Q: The target is a nuclear transport factor 2 family protein from a Thermoplasmatota archaeon: MQHTTKSETVLMAFERYIDAFNNCDLEEIKRQLNVDVEIQFNGAIASQGRDTIIPDYDSDFKIGKQVEVTRGPVIQDNGETVDVDVTLVATTPGIEVVQLDVVYKYDVSSMTQVRHIIDNVKKLSS

The starting minibinder is: LREREERAEREAEELRKKLEELLGEPGLIPTPVAAIEDDDNYYYWYSYQLPNGSKILLAVDAN

Modelled complex:
């Protein structure tokens, strides 16, 4: 008998999140974000609240930003959250290419992202 | 460090112009958020705030 684990469920949700980003699917992004989601950058809180953050996604869509997972995803169940640890390459056509490490922390009961921890930003081209 | 900040400000202004053209919208406000250094490069992570309050984060050269 096979069971879908919390980790497998979160992996599937994360794959939908990436596809949604790359297809400018703001409604799926809204479904994935916890109302109280927190964005951390280099160890500091950069943004908080889904209503505050959603316009940032829309602006990223307008400049054509695309993302690709180049490491992972590595899934870690730490009891309270299931974490998705990745390296992303974010491409903004005609502007820049950057690489960043992100941990997406999922609350499994709601299947929403409660925290993004962004570190190790590196510019690959401009 | 001051020299790198001045270069980043000039590059951020040039990037602001590109973004306003791409978006068809004037009035972007660039703000440095963090300094980033790798072996051969130095740059700032910049926030470009749109008139509606949303932000675009981009890396700006300071070499």
């Amino acid at each position: 008998m096979q069971h879908t684990t919390k980790s497998e469920t979160v992996l599937m949700a994360f794959e939908r999140y990436i596809d949604a980003f790359n297809n400018c699917d703001l409604e799926e992004i809204k479904r994935q974000l916890n109302v109280d989601v927190e964005i951390q950058f280099n160890g500091a809180i950069a943004s908080q609240g889904r209503d505050t953050i959603i316009p940032d996604y829309d602006s990223d869509f307008k400049i054509g930003k695309q993302v690709e997972v180049t490491r992972g995803p590595v899934i870690q169940d730490n009891g309270e959250t299931v974490d998705v640890d990745v390296t992303l390459v974010a491409t903004t056509p005609g502007i820049e290419v950057v690489q960043l490490d992100v941990v997406y922390k999922y609350d499994v009961s709601s299947m929403t992202q409660v925290r993004h921890i962004i570190d190790n930003v590196k510019k690959l081209s401009s | 460090l001051r020299e790198r900040e001045e270069r980043a400000e000039r590059e951020a202004e040039e990037l602001r112009k590109k973004l306003e053209e791409l978006l068809g919208e004037p009035g972007l406000i660039p703000t440095p958020v963090a300094a980033i250094e790798d072996d051969d490069n130095y740059y700032y992570w910049y926030s470009y705030q749109l008139p509606n309050g949303s932000k675009i984060l981009l890396a700006v050269d300071a070499n």

Where do they meet?

A: Binder strand 3 forms backbone hydrogen bonds with target Asp56, Glu96 and Lys123. Helix 1 covers target Ile63 and Ile95, while strands 1 and 2 reach target Phe41, Val98 and Val121. All structures and outcomes here are computed, not measured. Replacements are in the binder, and each variant is compared with the incumbent, the best design so far.

Q: Binder Ile36, on strand 1, rests against target Val121. How would affinity compare with I36S?

A: Predicted affinity is lower. Serine hydrogen-bonds to target Asn42, which apparently does not repay the lost nonpolar contact.

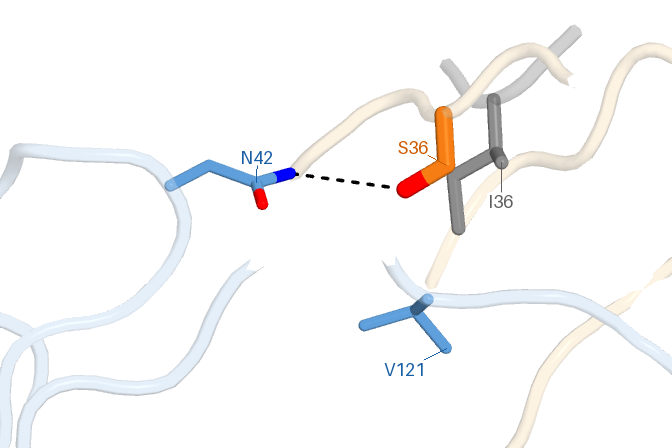
I36S near target Asn42 and Val121, with the old side chain gray, the new one orange and target residues blue. Here and below, any dashes link polar atoms that lie close in one sampled model; the text counts only contacts that most of the models share.

Q: Binder Leu50, on strand 2, touches target Ser59, and Leu58, on strand 3, touches target Ile95 and Glu96. Could L50A/L58A tighten the hold?

A: No, the modelled hold is looser. Ala50 loses steady contact and Ala58 only grazes Glu96. Either truncation could be responsible.

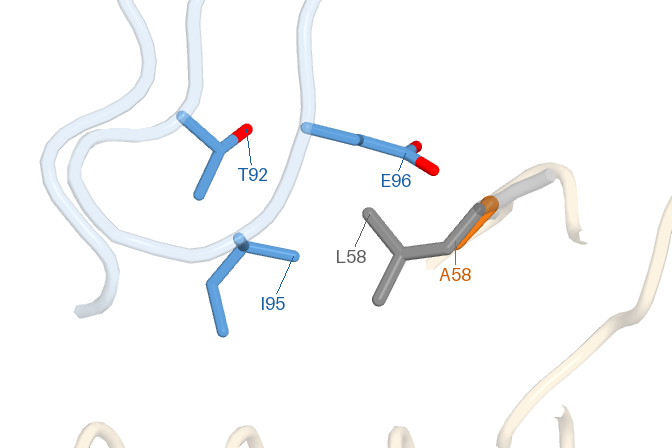
L58A beside target Thr92, Ile95 and Glu96.

Q: Binder Ser54 meets target Pro55 and hydrogen-bonds to Ser59, which binder Leu50 also touches. Would L50V/S54Y be stronger or weaker?

A: Much weaker by prediction, with no reliable placement. Tyrosine may crowd the target helix, though shortening Leu50 could also matter.

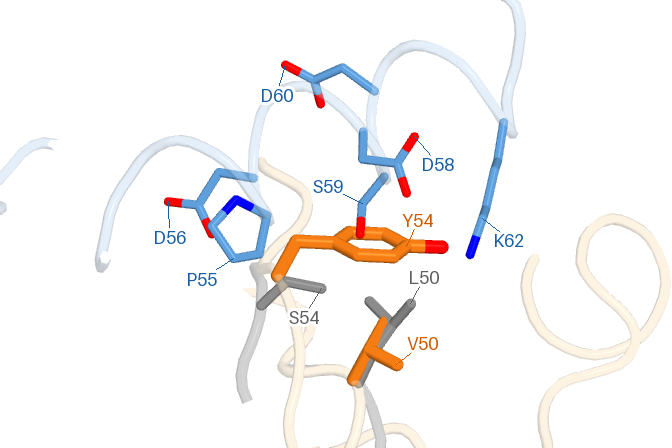
L50V/S54Y laid onto the earlier pose, near target Pro55, Asp56 and Ser59.

Q: Binder Leu15, on helix 1, leans on target Ile95. Is L15D likely to strengthen binding?

A: No, it is expected to weaken it. Aspartate scarcely reaches Ile95, and a short, charged group probably suits that nonpolar neighbor poorly.

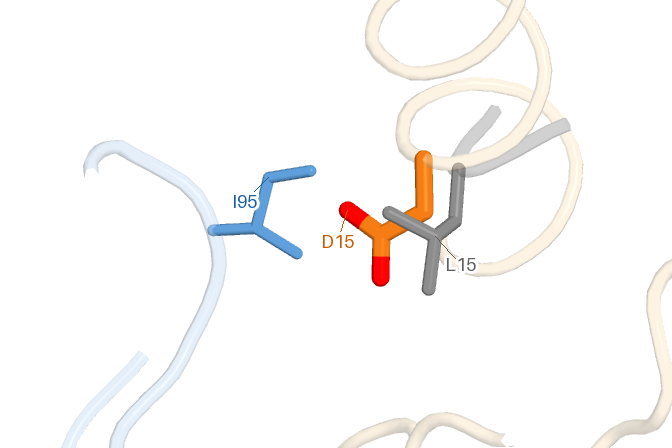
L15D beside target Ile95.

Q: Binder Trp45, on strand 2, covers target Phe41, Val98 and Val121, and Leu50 meets target Ser59. What would W45Y/L50H do to affinity?

A: Computed affinity falls sharply, and the binder's position becomes uncertain. A smaller ring and a more polar residue 50 may both cost nonpolar contact.

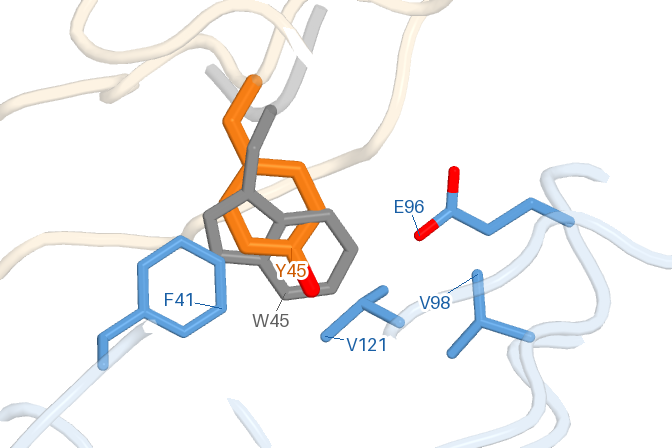
W45Y near target Phe41, Val98 and Val121.

Q: Binder Ala59, on strand 3, hydrogen-bonds through its backbone to target Glu96 and Lys123. Could A59V give a tighter hold?

A: Yes, a tighter hold is predicted. Valine keeps both bonds and adds contact with target Val98 and Lys123. Its branched side chain suits a strand and probably fills spare room. A59V joins the incumbent.

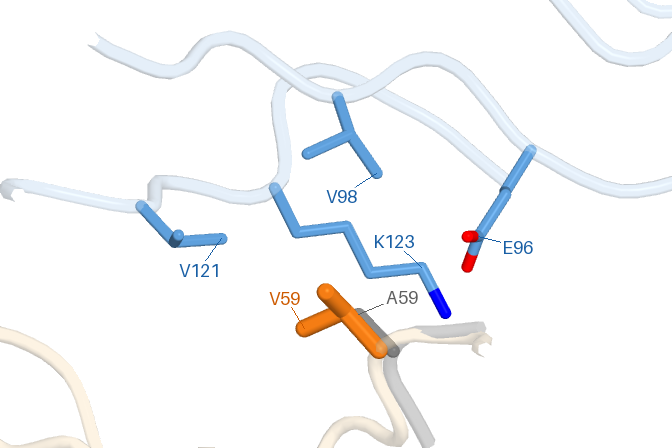
A59V among target Glu96, Val98, Val121 and Lys123.

Q: Binder Lys18, on helix 1, lies against target Ile95. Stronger or weaker with K18E?

A: Far weaker in the model, with no trustworthy arrangement. Reversing the charge may hurt, as may losing lysine's long hydrocarbon stem.

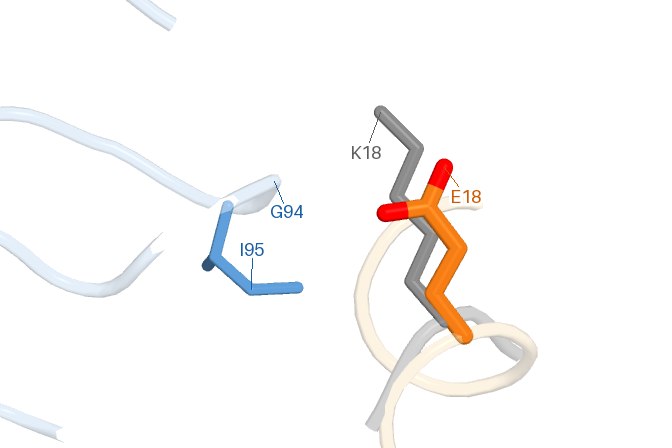
K18E laid onto the earlier pose, near target Gly94 and Ile95.

Q: Is K18T, an uncharged replacement at that same Ile95 contact, likely to help binding?

A: No, predicted binding drops steeply, again without a dependable pose. Negative charge therefore cannot be the whole story; lysine's reach or positive charge seems to matter.

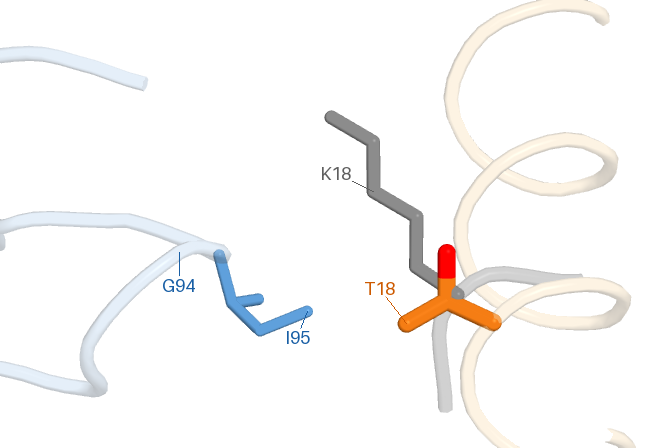
K18T laid onto the earlier pose, near target Gly94 and Ile95.

Q: Binder Leu22, on helix 1, touches target Ile63, while Val33, on strand 1, has no steady contact. How would L22R/V33I compare?

A: Modelled affinity is higher. Arg22 hydrogen-bonds to the backbone of target Ile63 and Pro93 and lies along Ile63 and Ile95; Ile33 still lacks steady contact. This variant cannot apportion credit, and both replacements carry forward.

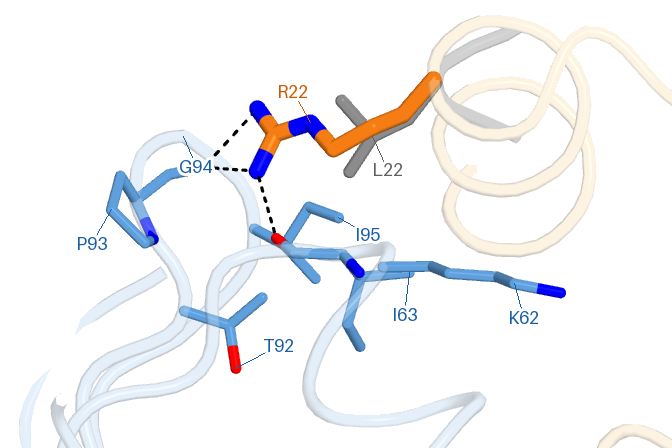
L22R near target Ile63, Pro93 and Ile95.

Q: Binder Ile36 still touches target Val121. Could I36S tighten this incumbent's hold?

A: No, the predicted hold loosens. Serine just brushes target Asn42 and Val121, again suggesting that this position needs nonpolar bulk.

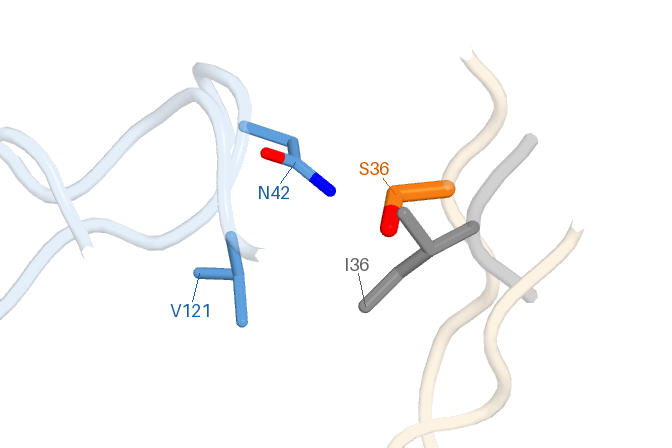
I36S beside target Asn42 and Val121.

Q: Binder Ser54 hydrogen-bonds to target Ser59, and Ile56 nestles against Ser59 and Ile63. Is S54K/I56N stronger or weaker?

A: It is computed to be much weaker, with no convincing placement. Losing the serine bond, putting a polar amide beside Ile63, or both could explain that.

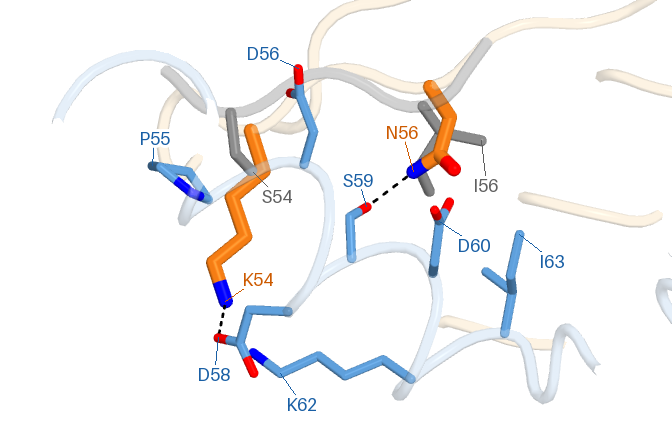
S54K/I56N near target Pro55, Ser59 and Ile63.

Q: Binder Leu15 now only skims target Ile95 and Lys123, and Val60 skims Lys123. Is L15A/V60L likely to strengthen binding?

A: No, weaker binding is predicted. Ala15 has no lasting contact, Leu60 remains marginal, and binder Ile36 loses target Val121. Such slight contacts at the replaced positions explain little.

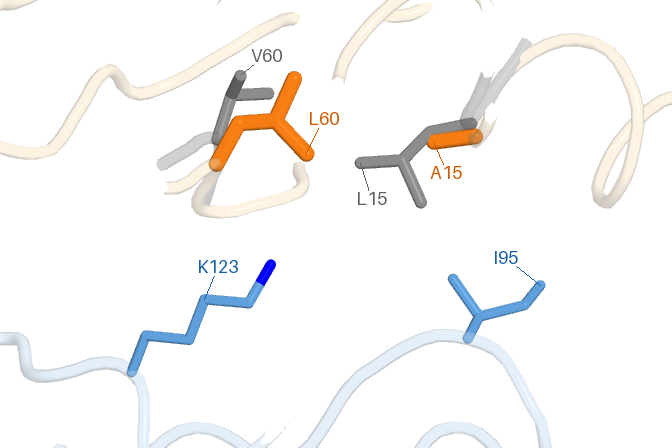
L15A/V60L near target Ile95 and Lys123.

Q: Binder Arg22 bonds to the backbone of target Ile63 and Pro93. Imagine reverting it alone, with R22L. How would affinity compare?

A: Predicted affinity is roughly unchanged, and the incumbent stays. Leucine keeps only the Ile63 contact, while binder Lys18 regains target Ile95. Arginine's bonds thus seem dispensable, pointing to V33I as the likelier source of the earlier gain.

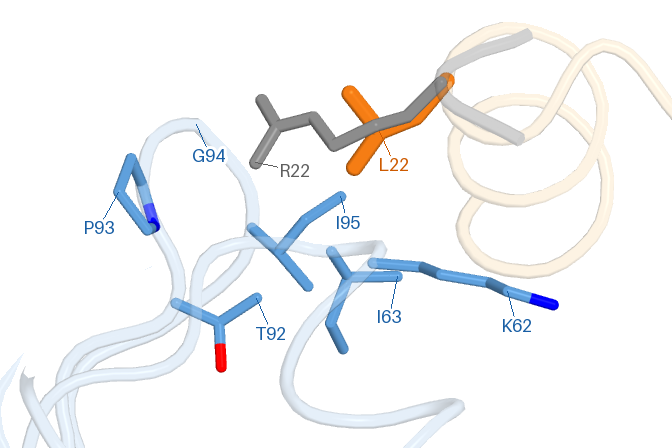
R22L near target Ile63, Pro93 and Ile95.

Q: Binder Tyr43, on strand 2, rests on target Lys123. Could Y43V tighten the hold?

A: No, a looser hold is expected. Valine hardly reaches target Val121 and leaves Lys123, whose long stem probably suits a broad ring.

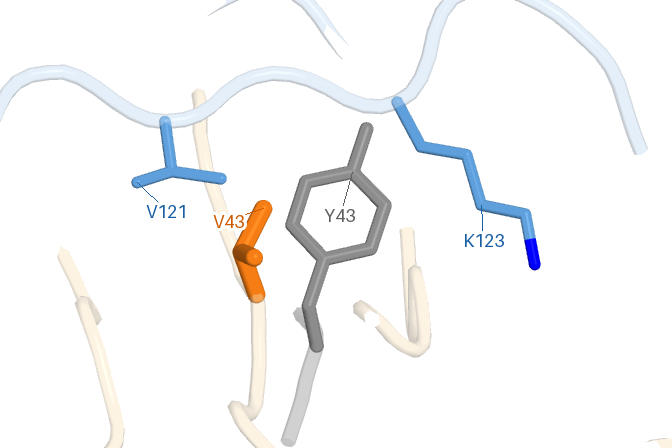
Y43V near target Val121 and Lys123.

Q: Binder Leu58 sits against target Ile95 and Glu96. Would L58G be stronger or weaker?

A: Stronger, by prediction, and L58G joins the incumbent. Glycine only grazes Glu96, but binder Leu15 now meets Glu96 and Lys18 meets Ile95. Removing bulk may let helix 1 settle closer. It also casts suspicion on L50A in the earlier alanine pair, although glycine and alanine need not behave alike.

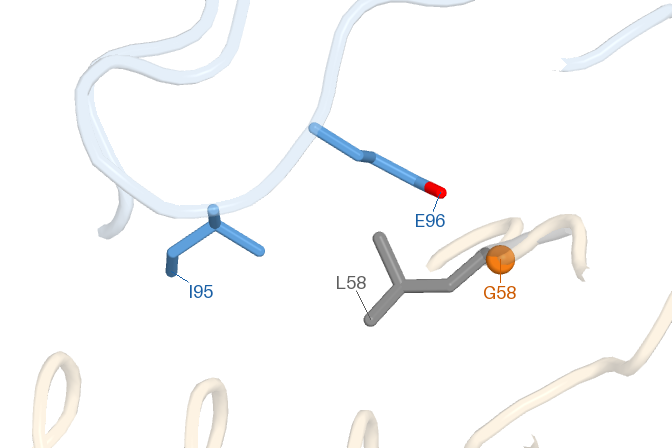
L58G beside target Ile95 and Glu96.

Q: Binder Trp45 now spans target Phe41, Asn42, Asp119, Asn120 and Val121, hydrogen-bonding to Val121's backbone. Is W45Y alone likely to strengthen binding?

A: No, modelled binding weakens. Tyrosine keeps Phe41, Val121 and the bond but loses the rest, presumably because one ring covers less surface.

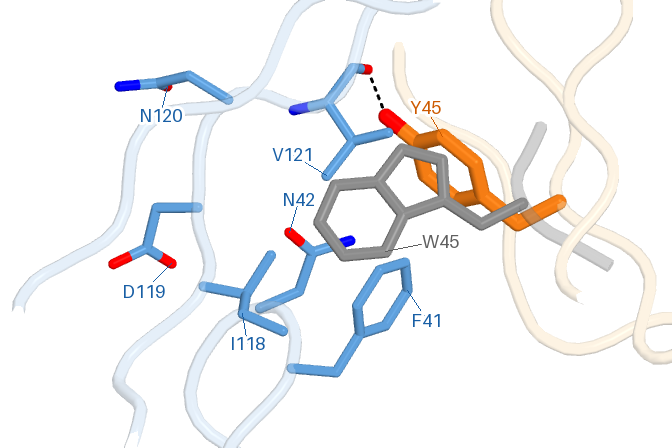
W45Y among target Phe41, Asn42, Asp119, Asn120 and Val121.

Q: Binder Arg22 bridges target Ile63 and Pro93, while Val59 touches target Val98 and Val121 through Lys123, and its backbone bonds to Glu96. How would R22K/V59P compare?

A: Predicted affinity is far lower, with no credible pose. Proline is the likelier cause, since it lacks a backbone NH and disrupts strand pairing, but neither replacement is isolated.

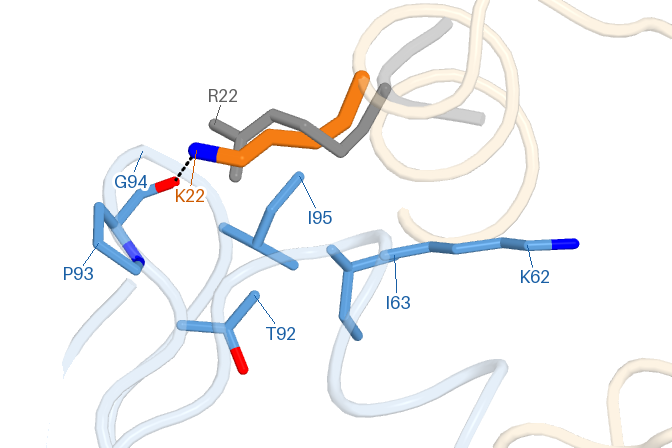
R22K near target Ile63, Pro93 and Ile95.

Q: Binder Leu23, on helix 1, contacts target Ile63. Could L23Y give a tighter hold?

A: No, the computed hold is much looser. Tyrosine reaches target Ser59, Lys62 and Ile63, but binder Leu19 loses Ile63 and Asp38 loses target Lys122. The larger ring may nudge the binder out of position.

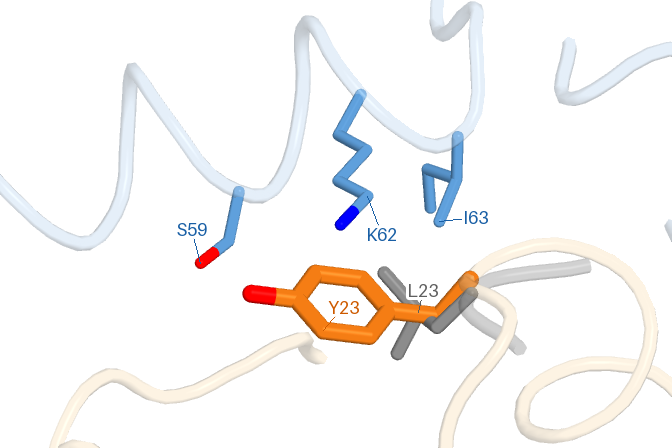
L23Y beside target Ser59, Lys62 and Ile63.

Q: Which design is best overall?

A: The one carrying L22R/V33I/L58G/A59V, predicted to bind far better than the start, with a confidently modelled interface: LREREERAEREAEELRKKLEERLGEPGLIPTPIAAIEDDDNYYYWYSYQLPNGSKILGVVDAN

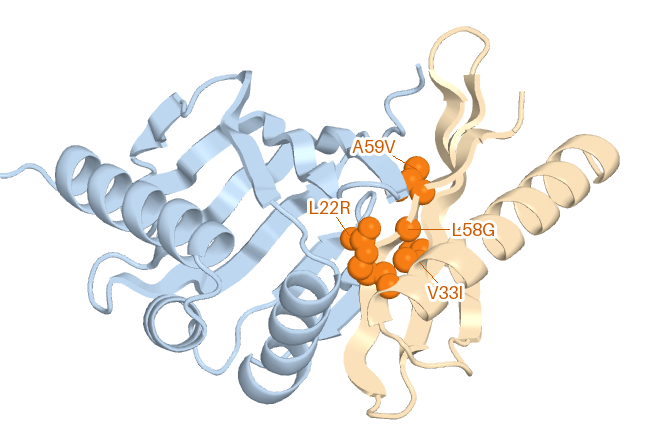
The final complex, with the target pale blue, the binder pale orange and changed side chains as orange spheres.

Q: What does this target want from a binder?

A: The predictions favor a strand that hydrogen-bonds to target Asp56 and Glu96, with valine at binder position 59 against target Val98, and glycine over leucine at 58. They favor broad aromatics: binder Trp45 across target Phe41 and Val121, and Tyr43 along target Lys122 and Lys123. Binder Ile36 supplies nonpolar bulk nearby, and Ile33 ends up against Phe41.

Around target Ile63 and Ile95, they favor leucines at binder positions 15 and 23 and lysine at 18, while 22 accepts arginine or leucine. Binder Leu50, Ser54 and Ile56 look worth keeping, though they change only in pairs.

The predictions disfavor short or acidic residues at 15 and 18, serine at 36, smaller side chains at 43 and 45, tyrosine at 23 and probably proline at 59.